Designing a minibinder against a DUF4242 domain-containing protein

The target is a DUF4242 domain-containing protein from unclassified Chloroflexota.

Target sequence: MPSFLAETYLARPGKARLRSAQRARGAAKKLAEHGTRIRFVRSIYVPNDEICFLVFDAISADAVEDACARAGIRFERVVEAVESPLPTSRTVPTFRHNSPVGERRRR

Starting binder: SSSPYRLLIVPSDKGGVWLYLTSDESVISPLSINDKRKTRPYFKSEKARRYLIRILKEALKEVERKLGPNSPLSRAVRRALEELEQ

Co-folded model of the target and the binder:
Amino acid sequence: MPSFLAETYLARPGKARLRSAQRARGAAKKLAEHGTRIRFVRSIYVPNDEICFLVFDAISADAVEDACARAGIRFERVVEAVESPLPTSRTVPTFRHNSPVGERRRR
Amino acid sequence: SSSPYRLLIVPSDKGGVWLYLTSDESVISPLSINDKRKTRPYFKSEKARRYLIRILKEALKEVERKLGPNSPLSRAVRRALEELEQ
């Protein structure tokens, strides 16, 4: 089943993030109980950018948008995405942009 | 999988791809490739660049398997690999 994410913005991501994730999980569970192929997987927080990704496995983006609407969650976009496990490693390299100018990660 | 880390691969609305290295529920290292708003990725070493290429090649197989070789995300990841391998 494809994976989708809903990109959301949270001004205060701590407890608000946890509550949004709980609502998204509940909404997806109700839709699944009524026959919609959807499952909430996890929320993913992007530090310092006020971004929270809500990750779902779902038959369609429409199902994800429905779950978010039922959960009262506003989103910037819903897009299909892929999660891939990394090979076993004790060290994971960091990635950086080739820009010394202070670009702020936004949007 | 035995690794606690995952790579989240997301299309950019500018035609490129965002890569998010995640652990648990947090992004550790975001990176965009072929995004018109960003410069080319910088790597501390050739080893880091080759590691990214290796993991993206494995990720491309998964993206193509799940979405088909002609999906927008498959094409974005393929373009990202071409840029990294230059």
């Amino acid at each position: 089943m494809p994976s989708f994410l809903a990109e959301t913005y949270l001004a205060r991501p701590g407890k608000a993030r946890l509550r949004s994730a709980q609502r998204a999980r509940g909404a997806a569970k109700k839709l699944a109980e009524h026959g919609t192929r959807i499952r909430f997987v996890r929320s993913i927080y992007v530090p310092n950018d006020e971004i929270c990704f809500l990750v779902f496995d779902a038959i369609s983006a429409d199902a994800v948008e429905d779950a978010c609407a039922r959960a009262g969650i506003r989103f910037e976009r819903v897009v299909e995405a892929v999660e891939s496990p990394l090979p076993t490693s004790r060290t994971v390299p960091t990635f950086r942009h080739n820009s010394p100018v202070g670009e702020r990660r936004r949007r | 999988s035995s690794s606690p880390y995952r790579l989240l691969i997301v299309p950019s609305d500018k035609g490129g791809v965002w890569l998010y290295l995640t652990s648990d529920e947090s992004v550790i290292s975001p990176l965009s490739i072929n995004d018109k708003r960003k410069t080319r990725p910088y790597f501390k070493s050739e080893k880091a660049r080759r590691y990214l290429i290796r993991i993206l090649k494995e990720a491309l197989k998964e993206v193509e398997r799940k979405l088909g070789p002609n999906s927008p995300l498959s094409r974005a990841v393929r373009r990202a690999l071409e840029e990294l391998e230059q």

All structures, and all judgments of whether a change helps or harms binding, are computed rather than measured.

The first variant carries Tyr5Arg, Leu8Ile and Pro11Asn, and the predicted effect is strongly unfavorable. On the binder's first strand, Ile8 loses leucine's contact with target Phe53, while Asn11 gives up proline's packing against target Val79 and its backbone hydrogen bond to target Arg77. Arg5 keeps tyrosine's contacts, so the strand substitutions are the likelier cause.

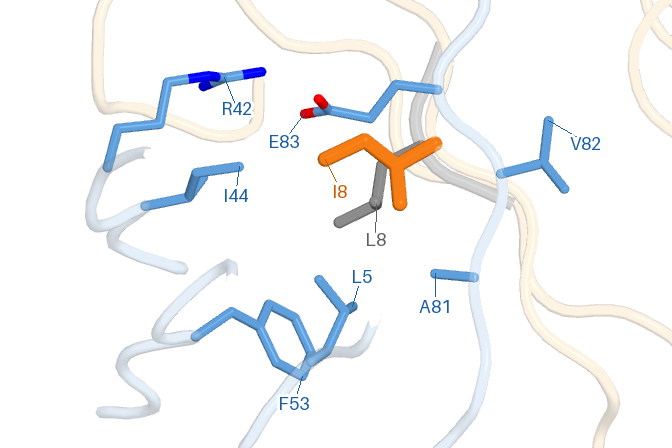
Leu8Ile is shown near target Leu5, Phe53 and Glu83, with the old side chain gray, the new one orange and target residues blue. These views use one predicted model apiece and draw its polar contacts as dashes; the discussion ignores those that don't recur across predictions.

With Lys38Glu, Tyr42Phe and Ile55Val, the binder is predicted to bind less tightly. Its loop residue 38 trades target His97 for Val101 and Gly102. Binder Phe42, lacking only tyrosine's hydroxyl, lets go of target Arg96 and Asn98, which suggests a looser hold on the target's tail.

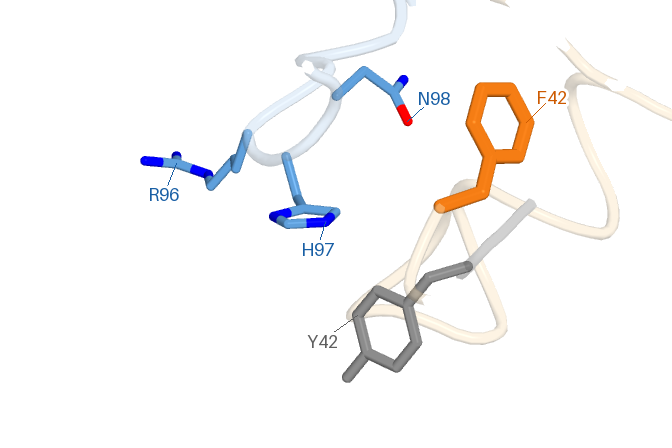
Tyr42Phe is shown with target Arg96, His97 and Asn98.

For Leu7Gln, Ile9Val and Pro11Lys, the computed verdict is a greatly impaired binder. The original residues make backbone hydrogen bonds to target Ser84, Val82 and Arg77, respectively. The new side chains may support this strand pairing poorly, but the variant cannot be placed reliably enough to tell.

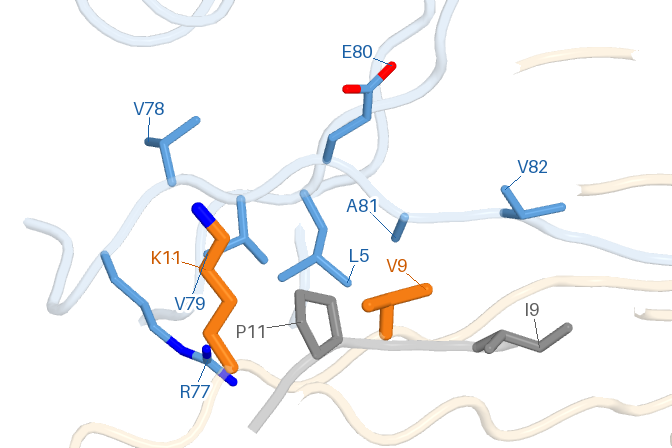
Pro11Lys and Ile9Val are overlaid on the baseline pose near target Arg77, Val79 and Val82.

Against the baseline, still the starting design, the Leu7Phe and Asp13Pro variant ranks higher for predicted binding. Binder Phe7 keeps the backbone bond to target Ser84 and adds packing against both Ser84 and Leu86. In the following loop, Pro13 rests against target Arg77, which aspartate only grazed. Either gain could explain the result, and both substitutions enter the baseline.

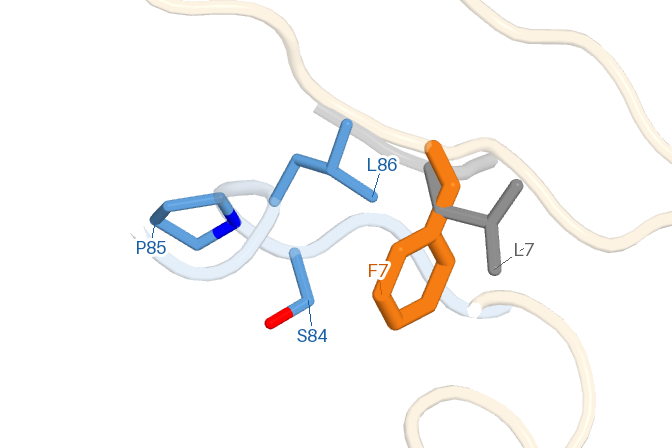
Leu7Phe is shown with target Ser84, Pro85 and Leu86.

Due to Trp18Lys and Tyr51Leu, the modelled interaction is severely undermined. Trp18, on the binder's second strand, covers target Glu7 and Phe53. Lysine reaches neither, and the binder shifts. In the first helix, Leu51 still meets target Pro93, so losing tryptophan's broad ring is the more plausible cause.

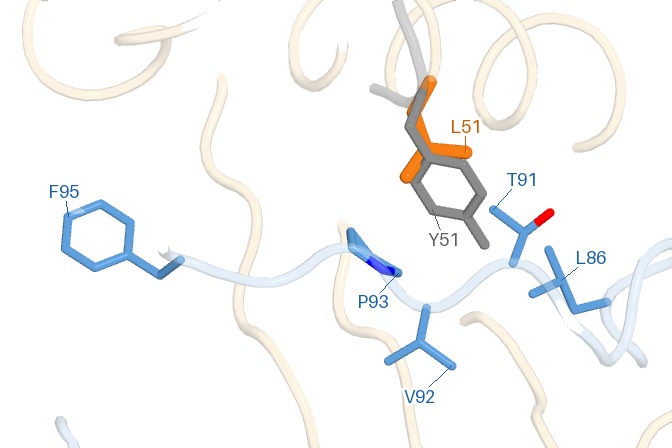
Tyr51Leu is shown with target Thr91, Pro93 and Phe95.

Next come Arg6Thr, Ser26Val and Leu67Phe, whose predicted effect is strongly unfavorable. Although close to the like-charged target Arg42, binder Arg6 forms a salt bridge with target Glu83 and lies along that strand. Threonine appears too short to do the same. Binder Phe67 also loses leucine's contact with target Val82, while position 26 stays peripheral.

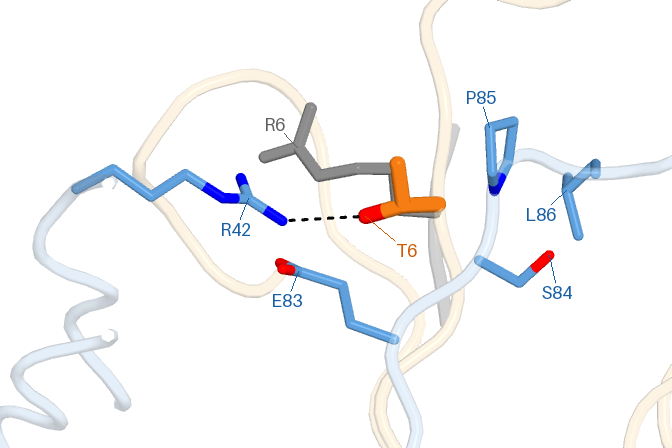
Arg6Thr is shown with target Arg42, Glu83 and Ser84.

With Ser12Glu and Glu25Ser, the binder is expected to bind much less tightly. Its loop residue 25 keeps backbone hydrogen bonding but loses the salt bridge to target Arg17. The binder repositions, and its Trp18 leaves target Glu7 and Phe53. Position 12 makes little contact either way, pointing to Glu25 as the likelier loss.

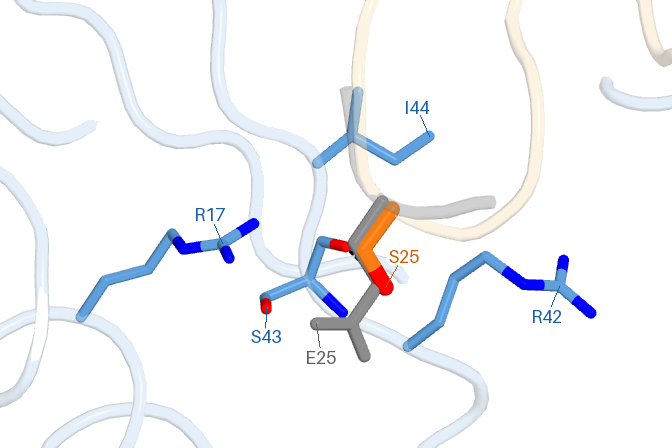
Glu25Ser is shown with target Arg17 and Ser43.

For Arg6Phe, Leu8Phe and Glu58Asn, the computed verdict is a greatly impaired binder. No trustworthy arrangement emerges, so explanations are tentative. Phenylalanine cannot replace arginine's salt bridge to target Glu83, and it may be too bulky where binder Leu8 meets target Leu5 and Phe53. The fate of residue 58's contact with target Pro87 is unknown.

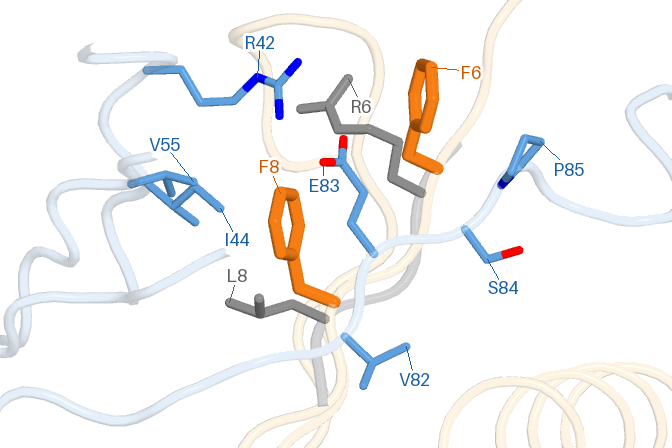
Leu8Phe and Arg6Phe are shown with target Arg42, Ile44 and Glu83.

Compared with the baseline, the Glu62Gln and Leu67Val variant ranks lower for predicted binding. Both sit in the binder's first helix. Gln62 largely withdraws from target Ser84, and the shorter Val67 keeps target Glu80 but misses Val82. The helix seems to need its reach toward this target strand.

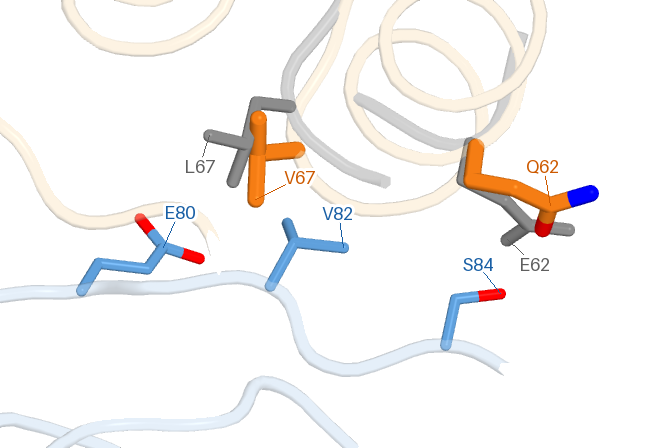
Leu67Val and Glu62Gln are shown with target Glu80, Val82 and Ser84.

Owing to Arg6Ser, Glu25Asp and Lys38Glu, the modelled interaction is weakened. Binder residues 6 and 25 lose their salt bridges to target Glu83 and Arg17, while residue 38 remains marginal. Aspartate has glutamate's charge but bonds to Arg17 only through backbone, suggesting that length matters as well as charge.

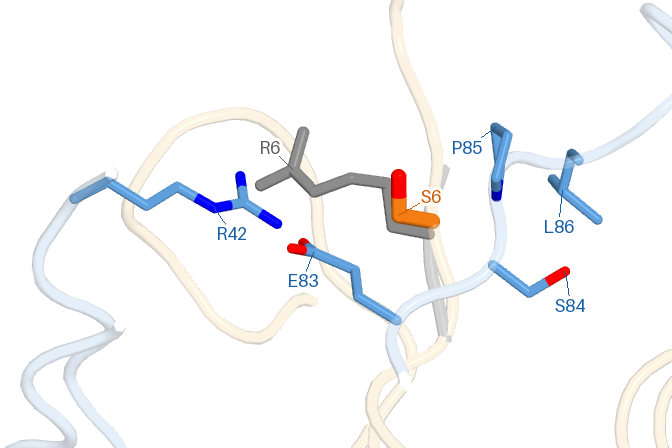
Arg6Ser is shown with target Arg42, Glu83 and Ser84.

The next variant combines Tyr5Trp, Ile9Thr and Ile55Val, and the predicted effect is strongly unfavorable. Binder Trp5 preserves tyrosine's packing but loses its backbone bond to target Leu86, and Val55 moves from target Leu86 to Pro87. Binder Thr9 still pairs with target Val82. A poorer fit around Leu86 may contribute, as may reduced packing by binder Arg6 and Phe7.

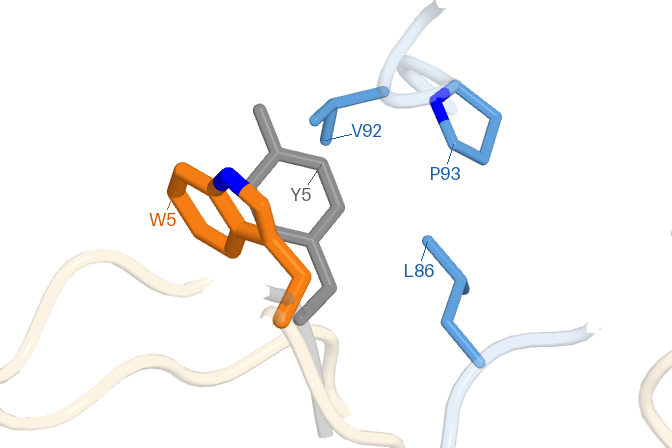
Tyr5Trp is shown with target Leu86, Val92 and Pro93.

With Leu8Lys, Ile9Asn and Leu67Ile, the binder is predicted to bind far less tightly. The complex is too uncertain to read new contacts from. Plausibly, a charge is unwelcome against target Leu5 and Phe53, and asparagine, a poor strand former, disturbs pairing with target Val82.

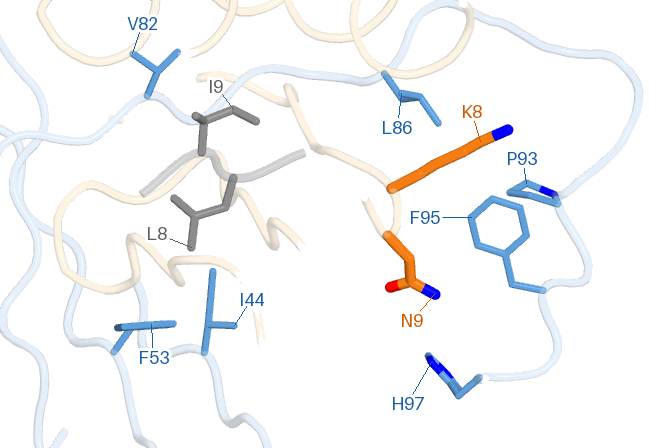
Leu8Lys and Ile9Asn are overlaid on the baseline pose near target Ile44, Phe53 and Val82.

For Leu21Ile, Ser29Asp and Arg54Ala, the computed verdict is an improved binder. Residues 21 and 54 only brush the target, and third-strand Asp29 lies against target Phe95 as serine did. Binder Tyr42 gains contact with Phe95, but the contacts do not clearly explain the improvement. All three substitutions join the baseline.

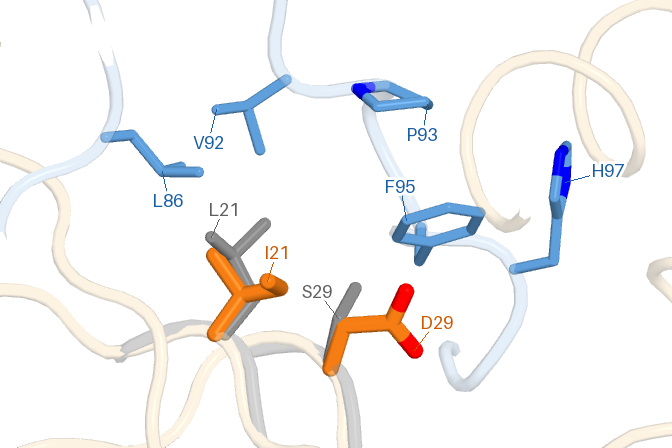
Leu21Ile and Ser29Asp are shown with target Leu86, Val92 and Phe95.

Against this baseline, the Ser3Thr, Pro30Glu and Leu31Ala variant ranks higher for predicted binding. On the binder's third strand, Glu30 hydrogen-bonds to target Asn48 despite the nearby negative Asp49, whereas proline made little contact. Binder Ala31 and Leu19 now meet target Phe95. These gains apparently outweigh the losses, which include binder residue 3's contact with target Thr88, a backbone bond to target Tyr45 and a salt bridge to target Asp49. All three substitutions are kept.

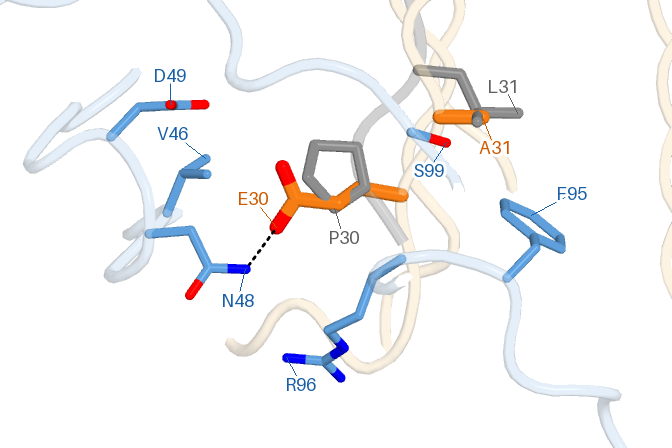
Pro30Glu and Leu31Ala are shown with target Asn48, Asp49 and Phe95.

Due to Leu8Trp and Glu25Gln, the modelled interaction is severely undermined. The binder has no dependable placement. Tryptophan may overfill leucine's site beside target Leu5 and Glu83, and neutral glutamine cannot form the salt bridge to target Arg17.

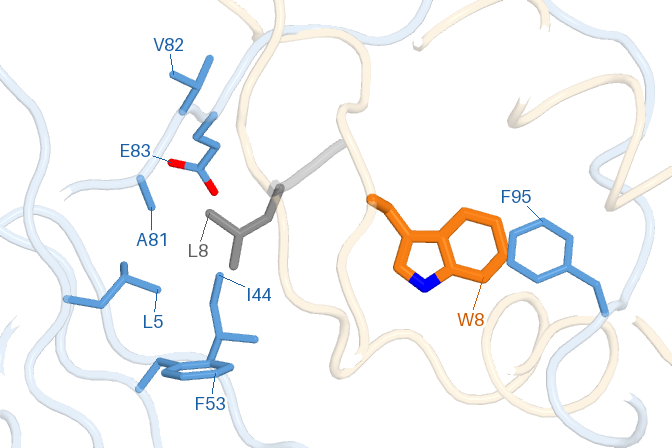
Leu8Trp is overlaid on the baseline pose near target Leu5, Phe53 and Glu83.

The variant with Arg6Thr and Val27Ala has a strongly unfavorable predicted effect. Binder Thr6 touches target Ser84 and Pro85 but loses arginine's contacts with target Arg42 and Glu83. Binder Ala27 no longer reaches target Val46, and the whole binder shifts, perhaps because two supports are shortened at once.

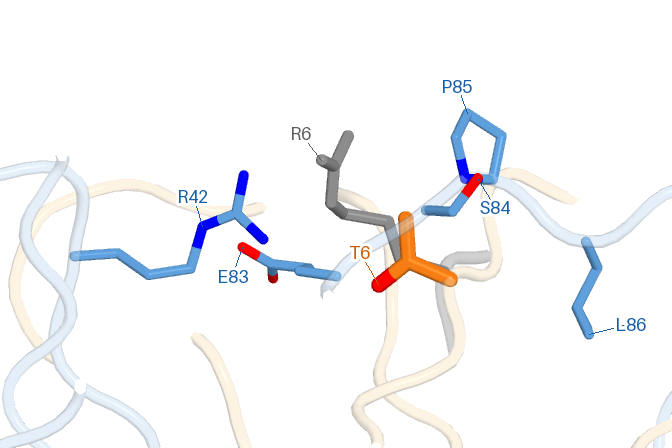
Arg6Thr is shown with target Arg42, Glu83, Ser84 and Pro85.

The best design overall carries Ser3Thr, Leu7Phe, Asp13Pro, Leu21Ile, Ser29Asp, Pro30Glu, Leu31Ala and Arg54Ala. Its predicted binding is far better than the starting design's, and its interface is modelled with confidence.

Final binder: SSTPYRFLIVPSPKGGVWLYITSDESVIDEASINDKRKTRPYFKSEKARRYLIAILKEALKEVERKLGPNSPLSRAVRRALEELEQ

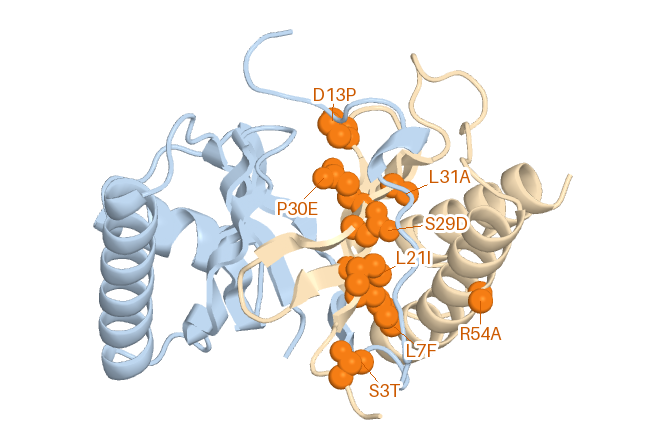
The final complex is shown with the target pale blue, the binder pale orange and side chains that differ from the start as orange spheres.

The predictions favor a binder whose residues 5 to 9 pair, backbone to backbone, with target Val82, Ser84 and Leu86. Along and beyond that stretch, they favor tyrosine at 5, a long arginine at 6, an aromatic ring at 7, leucine at 8, isoleucine at 9, and prolines at 11 and 13 beside target Arg77. Hydrophobic packing supports the pairing: binder Trp18 on target Phe53, Val27 on target Val46, Ile55 on target Leu86 and Leu67 on target Val82, with binder Leu19, Ile21, Ala31 and Tyr51 around target Phe95. Binder glutamates at 25, 30 and 62 suit target Arg17, Asn48 and Ser84, respectively.

The predictions disfavor shortening binder residues 6 or 25, putting bulky, charged or beta-branched residues at 8, and introducing polar side chains at 9, 11 or 18. Because every variant combines substitutions, each of these single-position preferences remains an inference.